# Side-chain substitutions in a nanobody against a YdhG-like protein

A largely helical surface that mixes aromatic and aliphatic side chains with amides and charges poses a problem of balance: a binder must cover the nonpolar groups without stranding polar ones away from water. The target here is a YdhG-like domain-containing protein from Bernardetia, and the binder is a nanobody.

Target sequence: MKKSEAVSEYFFKQEKYQNELFYLRKLIFEQLPNVKESIKWKMPFYDYQKKPLLYLRPIKENLIIGFMDGANLEDEEHLFAQKSLSLKRIRYLYFPQIIEQENIENLTEKEIEIQNKELQLFEQNFCKMLQKATIFIDNKSANS

Starting nanobody: EVQLVESGGGLVQAGGSLRLSCVASGITVRKSLMAWYRQPPGNERDWVATIWVVRLRYADSVKGRFTVSRDNAKNTLYLQMNSLEPEDTATYYCWDGFTEIWGQGTLVTVSS

This is the structural model for those sequences.
């Protein structure tokens, strides 16, 4: 397996967003089987073709997915966050808020459907931006 | 120690139903990313279904026929298989995405 023990240790230490991190890892490897994960700057990084692709950063109120070349990607649907962009090339997606796992048995079928659709939409948007990011890296790597 | 134990496999006629169970220890099924895979005889292991929080994903070949569920009190993952077809014949495996541990599998044989 291409999975890093250091990244797994990082995930297991997270009191918040632990499950979201494991879910994102599975989704990333499904899309990019040869991607390399590692810990850089004390957070999980994912490298595509030996180039930094994205990182995962849990913060107090959000789980951030930072696309290293996000500014260079076409974003017609405005999927990236519109917060202050002091970082030149990096753009963010936020993982959607989901209902706490302890309360999952108390959800109605409609609430389950709504949250499932929110996660499905996030998956589609994330994979779309992931594809654009790999194409950008492939284009720059054409000179190698 | 993490352990996943599948059960419920067997011989069933086409059109029939089976429910597979995966009892987990060393992990909490409700908190984990869990999946079912199957390996048809002489073939590679294929993804069947995934459950995470409320997100359920199914392979196209099983949509509408198979349902994943869990019983958090028993720390058990289920796969309900309805309208079984001979091409569903396989060894079915439970998988935990946190530990990447596989169960030992349970054989399902669907006869014509």
């Amino acid at each position: 397996m291409k999975k890093s023990e250091a990244v797994s240790e990082y995930f297991f230490k997270q009191e918040k967003y632990q499950n979201e991190l494991f879910y994102l890892r599975k989704l990333i490897f499904e899309q990019l089987p040869n991607v390399k994960e590692s810990i850089k700057w004390k957070m999980p990084f994912y490298d595509y073709q030996k180039k930094p692709l994205l990182y995962l950063r849990p913060i107090k109120e959000n789980l951030i997915i930072g696309f290293m070349d996000g500014a260079n990607l076409e974003d017609e649907e405005h999927l990236f966050a519109q917060k202050s962009l002091s970082l030149k090339r990096i753009r963010y997606l936020y993982f959607p808020q989901i209902i706490e796992q302890e309360n999952i048995e108390n959800l109605t079928e409609k609430e389950i459907e709504i949250q499932n659709k929110e996660l499905q939409l996030f998956e589609q948007n994330f994979c779309k931006m992931l594809q654009k990011a790999t194409i950008f890296i492939d284009n720059k790597s054409a000179n190698s | 120690e993490v352990q996943l134990v599948e059960s419920g496999g067997g011989l069933v006629q086409a059109g029939g139903s089976l429910r597979l169970s995966c009892v987990a220890s060393g992990i909490t099924v409700r908190k984990s990313l869990m999946a079912w895979y199957r390996q048809p005889p002489g073939n590679e292991r294929d993804w069947v279904a995934t459950i995470w929080v409320v997100r359920l994903r199914y392979a196209d070949s099983v949509k509408g026929r198979f349902t994943v569920s869990r019983d958090n009190a028993k720390n058990t993952l289920y796969l309900q298989m309805n309208s079984l077809e001979p091409e569903d014949t396989a060894t079915y495996y439970c998988w935990d995405g946190f530990t990447e541990i596989w169960g030992q599998g349970t054989l399902v044989t669907v006869s014509s």

Every structure and change in binding described here is computed rather than measured. Each round modifies the parent sequence, the best design so far. Numbering is sequential along each chain and follows no antibody scheme.

## Round 1: W52F+R55Y

In silico, W52F+R55Y should raise affinity for the target. In the binder's CDR2, Phe52 keeps the tryptophan's contacts with target Asn19, Glu20, Tyr23, Phe95 and Ile98, and adds Leu119. Binder Tyr55 replaces a salt bridge to target Glu123 with a hydrogen bond and also reaches Tyr23. These rings may fit the partly nonpolar surface better, although their contributions are not separated here. Both are carried forward.

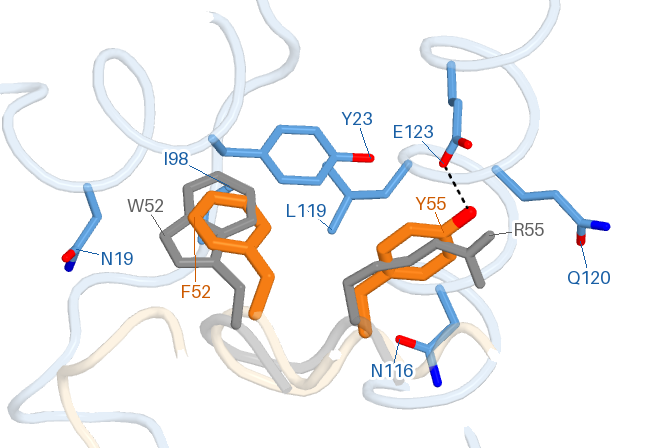
W52F+R55Y near target Tyr23, Leu119 and Glu123, with old side chains gray, new ones orange and target residues blue. Dashes in these pictures mark polar contacts in a single prediction; some don't hold up in repeat predictions, and the text doesn't count them.

## Round 2: L33Q+R57K

Predicted engagement of the target by the L33Q+R57K variant wanes. In CDR1, Gln33 keeps target Tyr23 but loses Phe22, a ring that plausibly prefers nonpolar leucine. Binder Lys57 escapes the like charge of target Lys26 and still pairs with Glu123, but gives up the salt bridge to Glu30. Either loss could matter, and the parent sequence stands.

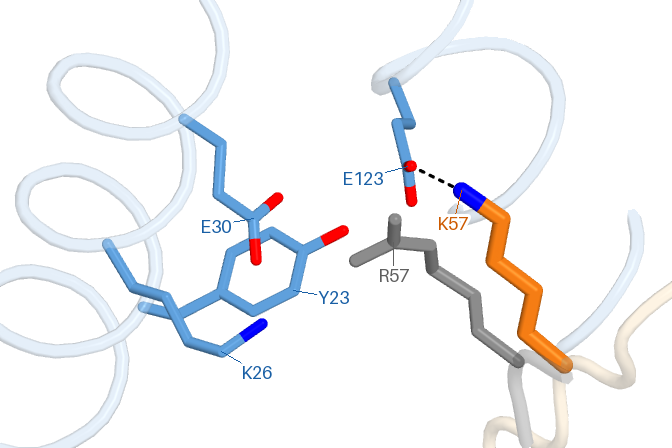
R57K beside target Lys26, Glu30 and Glu123.

## Round 3: L33F

Once L33F is introduced, the modelled interaction weakens. The ring retains target Phe22 and Tyr23 and adds Lys26, but binder Val54 exchanges target Ile112 for Ile104 and loses its backbone hydrogen bond to Asn116. Binder Glu100 also loses a salt bridge to target Arg25. The added bulk may unsettle neighbouring loops, and leucine stays.

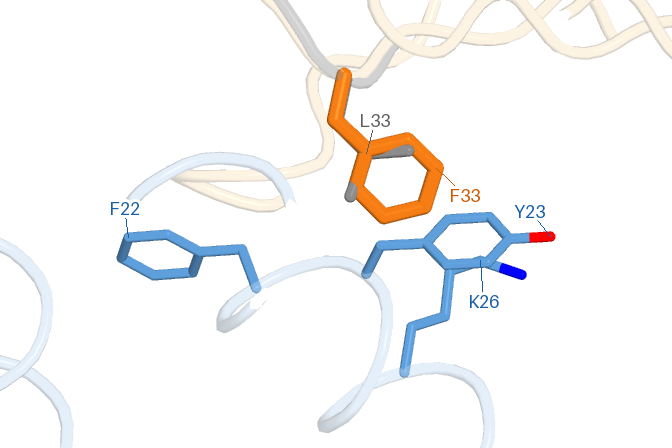
L33F beside target Phe22, Tyr23 and Lys26.

## Round 4: K31N

In silico, K31N should not appreciably alter affinity. The backbone hydrogen bond to target Asn19 survives, as it needs no particular side chain. Binder residues 30 and 31 lose their contacts with target Gln101, apparently at little cost. The substitution is not adopted.

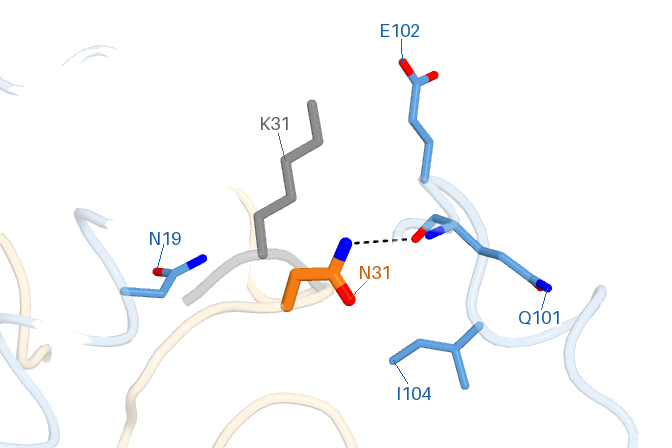
K31N near target Asn19 and Gln101.

## Round 5: Y55V+F98M

Computed engagement by the Y55V+F98M variant wanes sharply. In the parent sequence, Tyr55 lies against target Tyr23, Asn116, Leu119 and Gln120, while Phe98 in CDR3 covers target Phe12, Asn19 and Phe22. The variant cannot be placed reliably, so lost aromatic packing is only a plausible explanation. Neither substitution is kept.

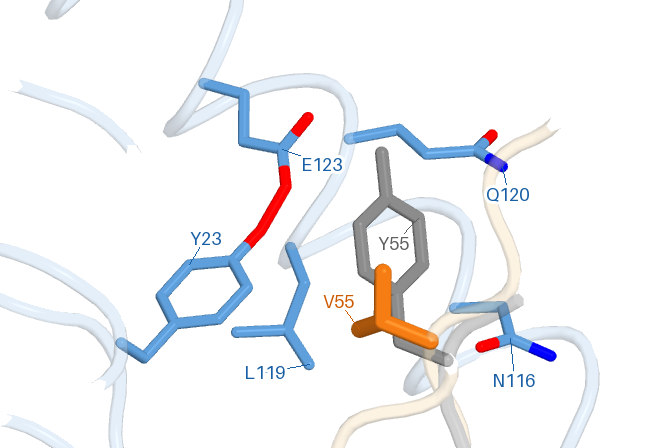
Y55V with target Tyr23, Asn116, Leu119 and Glu123.

## Round 6: R30A+V54G

With R30A+V54G, the interaction is predicted to weaken. Alanine cannot reproduce the arginine's salt bridge to target Glu105 or its hydrogen bond to the Gln101 backbone. Glycine preserves the backbone bond to target Asn116 but abandons packing against Ile112 and Gln115. Either truncation could be costly, and both are discarded.

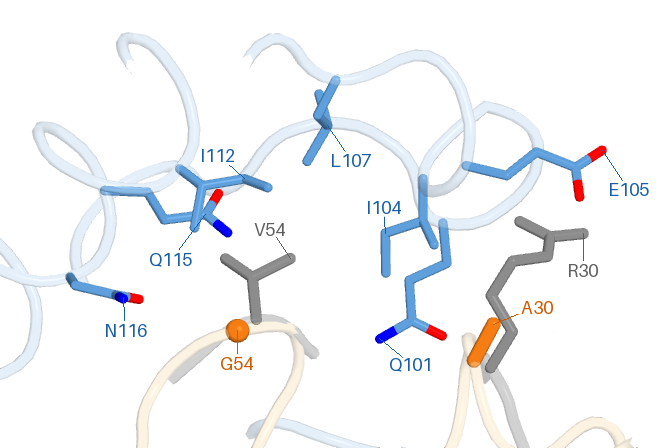
R30A+V54G near target Glu105, Ile112, Gln115 and Asn116.

## Round 7: F98L

In silico, F98L should leave affinity about the same. Leucine holds target Phe22 while releasing Phe12 and Asn19, which suggests that an aromatic ring is dispensable here. This hints that Y55V caused the loss in round 5, although methionine need not behave like leucine. The parent sequence keeps Phe98.

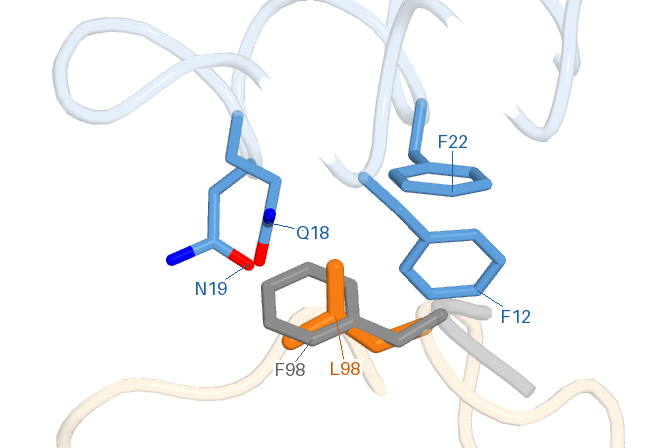
F98L beside target Phe12, Asn19 and Phe22.

## Round 8: F52M+Y55L

Predicted engagement by the F52M+Y55L variant falls steeply. Both original rings contact target Tyr23 and Leu119, whereas the variant yields no trustworthy arrangement to inspect. Since methionine and leucine are also nonpolar, hydrophobicity alone seems insufficient at one or both positions. The rings are retained.

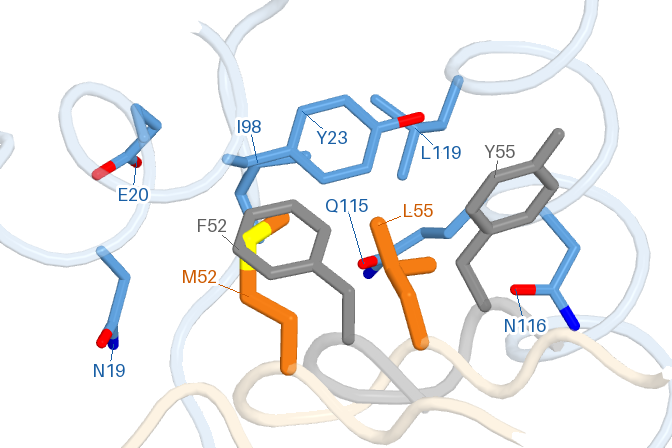
F52M+Y55L with target Asn19, Tyr23 and Leu119.

## Round 9: V54T+G97M

Once V54T+G97M is introduced, the computed interaction weakens. Threonine puts a hydroxyl into a side chain that rested against target Ile112 and Gln115, and methionine adds bulk where glycine only grazed target Phe22. Polarity or crowding could be responsible, but the variant's placement is too uncertain to tell. The pair is set aside.

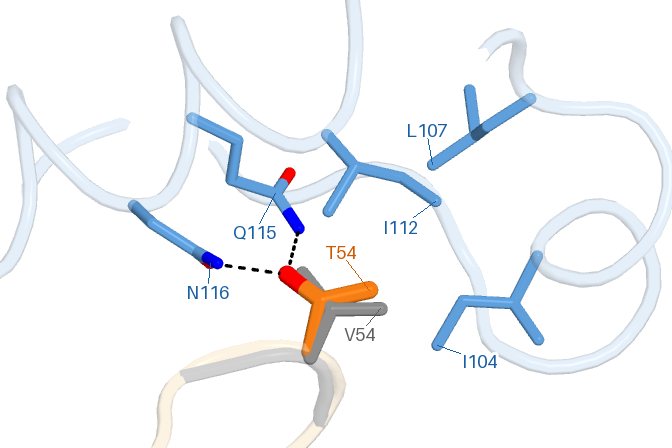
V54T near target Ile112, Gln115 and Asn116.

## Round 10: S32R

In silico, S32R should increase affinity. Serine has no persistent target contact, and arginine merely brushes target Asn19. Elsewhere, binder Lys31 gains packing against target Ile104, while binder Glu100 loses its salt bridge to target Arg25. These contacts do not clearly explain the gain. Arg32 joins the parent sequence.

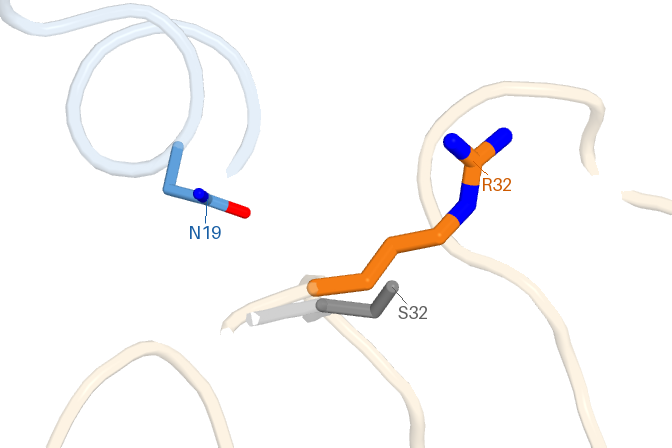
S32R beside target Asn19.

## Round 11: R32Y+F52Y

Modelled engagement by the R32Y+F52Y variant drops markedly. Binder Tyr32, like arginine, only skims target Asn19. Binder Tyr52 keeps most of the phenylalanine's contacts but loses target Glu20, and binder Lys31 parts from target Ile104. The new hydroxyl at position 52 may be poorly accommodated, though removing Arg32 could also contribute. The parent sequence is unchanged.

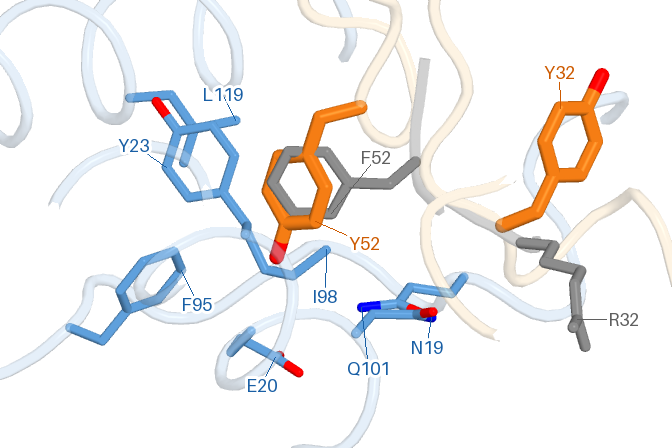
R32Y+F52Y near target Asn19, Glu20, Tyr23 and Phe95.

## Round 12: K31Y+F52Y

With K31Y+F52Y, the predicted interaction weakens greatly. The contacts do not show why: binder Tyr31 keeps target Ile104 and adds a hydrogen bond to the Gln101 backbone, while binder Tyr52 retains the phenylalanine's partners. F52Y is shared with the previous round, suggesting a penalty for burying its hydroxyl, but it is not tested alone. Neither substitution is adopted.

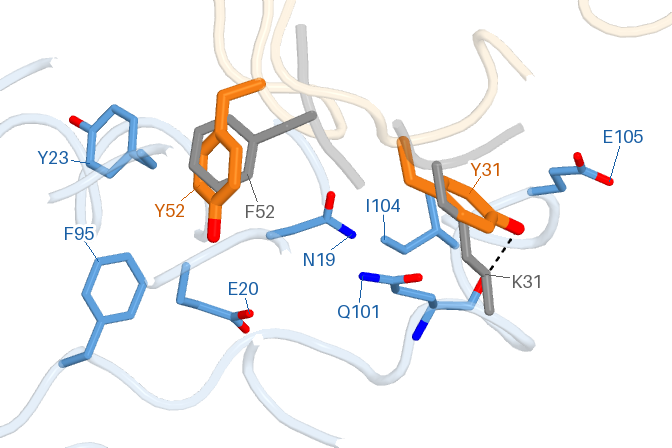
K31Y+F52Y near target Tyr23, Phe95, Gln101 and Ile104.

## Round 13: V29I+F98P

In silico, V29I+F98P should raise affinity. Binder residue 29 has no lasting target contact as either valine or isoleucine. Proline keeps target Phe12 and Phe22 while shedding Gln18 and Asn19. Contacts alone do not account for the gain; proline may stiffen CDR3, or isoleucine may support CDR1 from within. Both enter the parent sequence.

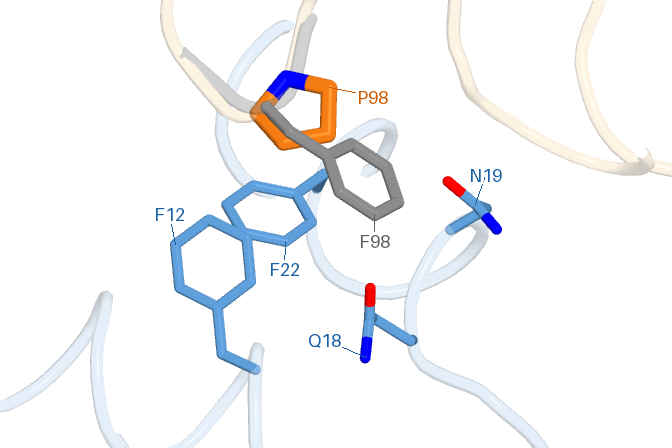
F98P beside target Phe12, Gln18, Asn19 and Phe22.

## Round 14: F52V+V53Q

Engagement by the F52V+V53Q variant is expected to wane. Binder Val52 still meets target Asn19 and Tyr23 but no longer reaches Glu20, Phe95 or Leu119. Binder Gln53, replacing a loosely engaged valine, hydrogen-bonds to target Glu20 and contacts Ile98. These additions apparently fail to compensate for the missing ring, and the pair is dropped.

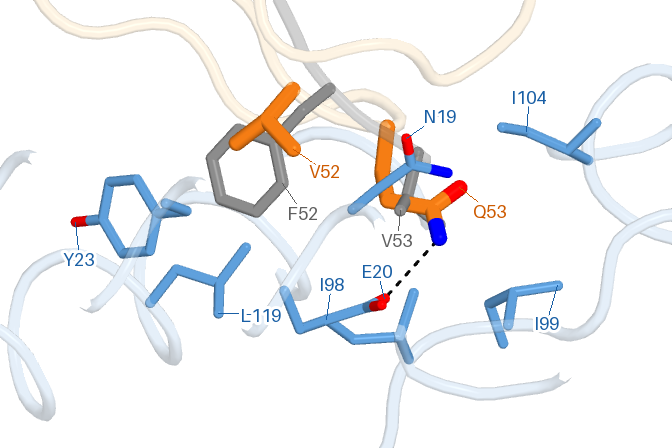
F52V+V53Q near target Glu20, Tyr23, Ile98 and Leu119.

## Round 15: Y55H

Once Y55H is introduced, the modelled interaction weakens. In the current parent sequence, Tyr55 rests against target Phe95, Gln115 and Leu119. Histidine contacts target Tyr23, Leu119 and Gln120 and hydrogen-bonds to Asn116 and Glu123, while binder Lys31 and Val54 lose hydrogen bonds. The larger ring's packing seems worth more than the new polar contacts, and tyrosine stays.

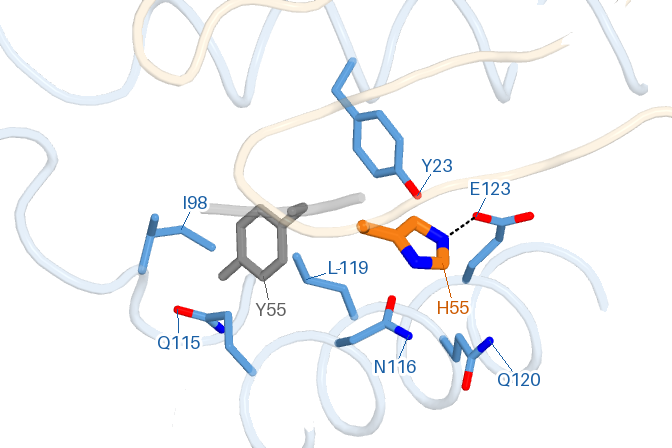
Y55H beside target Tyr23, Asn116, Leu119 and Glu123.

## Round 16: Y55R+R57Y

In silico, Y55R+R57Y should lower affinity. The salt bridge to target Glu123 passes from binder position 57 to 55, and the new tyrosine hydrogen-bonds to target Tyr23 and Glu123. The nanobody shifts, however, separating its Arg30 from target Glu105 and its Lys31 from target Gln101 and Ile104. The exchange thus appears to satisfy CDR2 at the expense of CDR1, and it is not kept.

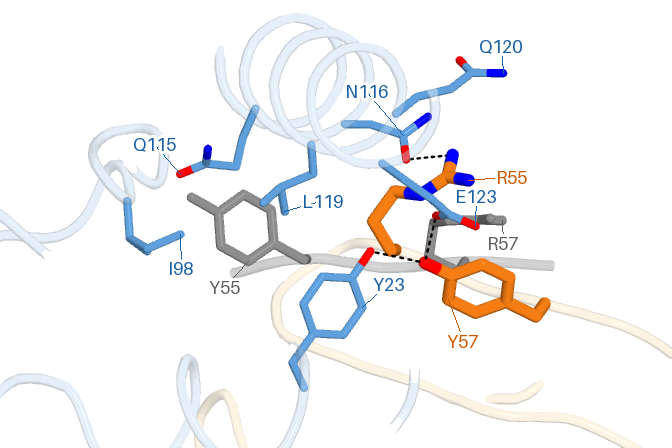
Y55R+R57Y near target Tyr23, Asn116 and Glu123.

## The resulting design: V29I+S32R+W52F+R55Y+F98P

The best design is the parent sequence established in round 13, which is predicted to bind far better than the starting nanobody and has a confidently modelled interface.

Final sequence: EVQLVESGGGLVQAGGSLRLSCVASGITIRKRLMAWYRQPPGNERDWVATIFVVYLRYADSVKGRFTVSRDNAKNTLYLQMNSLEPEDTATYYCWDGPTEIWGQGTLVTVSS

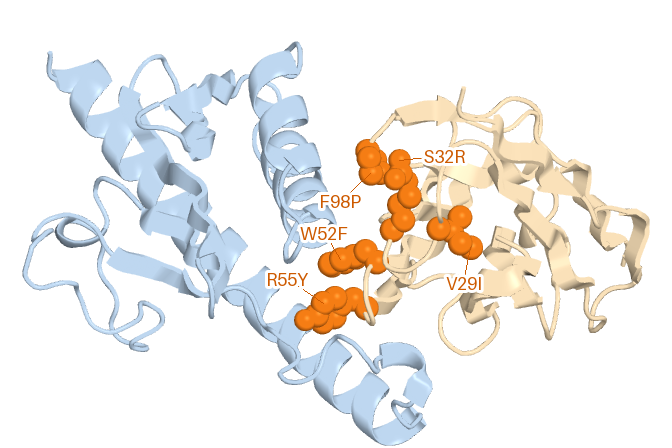
The final complex, with the target pale blue, the binder pale orange and side chains that differ from the start as orange spheres.

## What the target asks of a binder

The predictions favor an aromatic centre in CDR2, with Phe52 against target Tyr23, Phe95 and Leu119 and Tyr55 alongside. Moderately sized nonpolar residues surround it: binder Leu33 on target Phe22 and Tyr23, and binder Val54 on target Ile104 and Leu107, its backbone bonded to Asn116. Binder position 98 appears to need nonpolar contact with target Phe22 but no aromatic ring.

The favored design also pairs binder Arg30, Arg57 and Glu100 with target Glu105, Glu123 and Lys3, respectively, although no round isolates these salt bridges. Arginine is preferred at binder position 32 despite scant contact, and position 31 tolerates asparagine.

On the binder, the predictions argue against phenylalanine at 33 and histidine at 55. On the less direct evidence of paired substitutions, they also disfavor tyrosine at 52, removing the ring at 52 or 55, polar replacements at 33 or 54, and truncation at 30 or 54. Added hydrogen bonds are no assurance of better predicted binding when they come at the cost of this packing.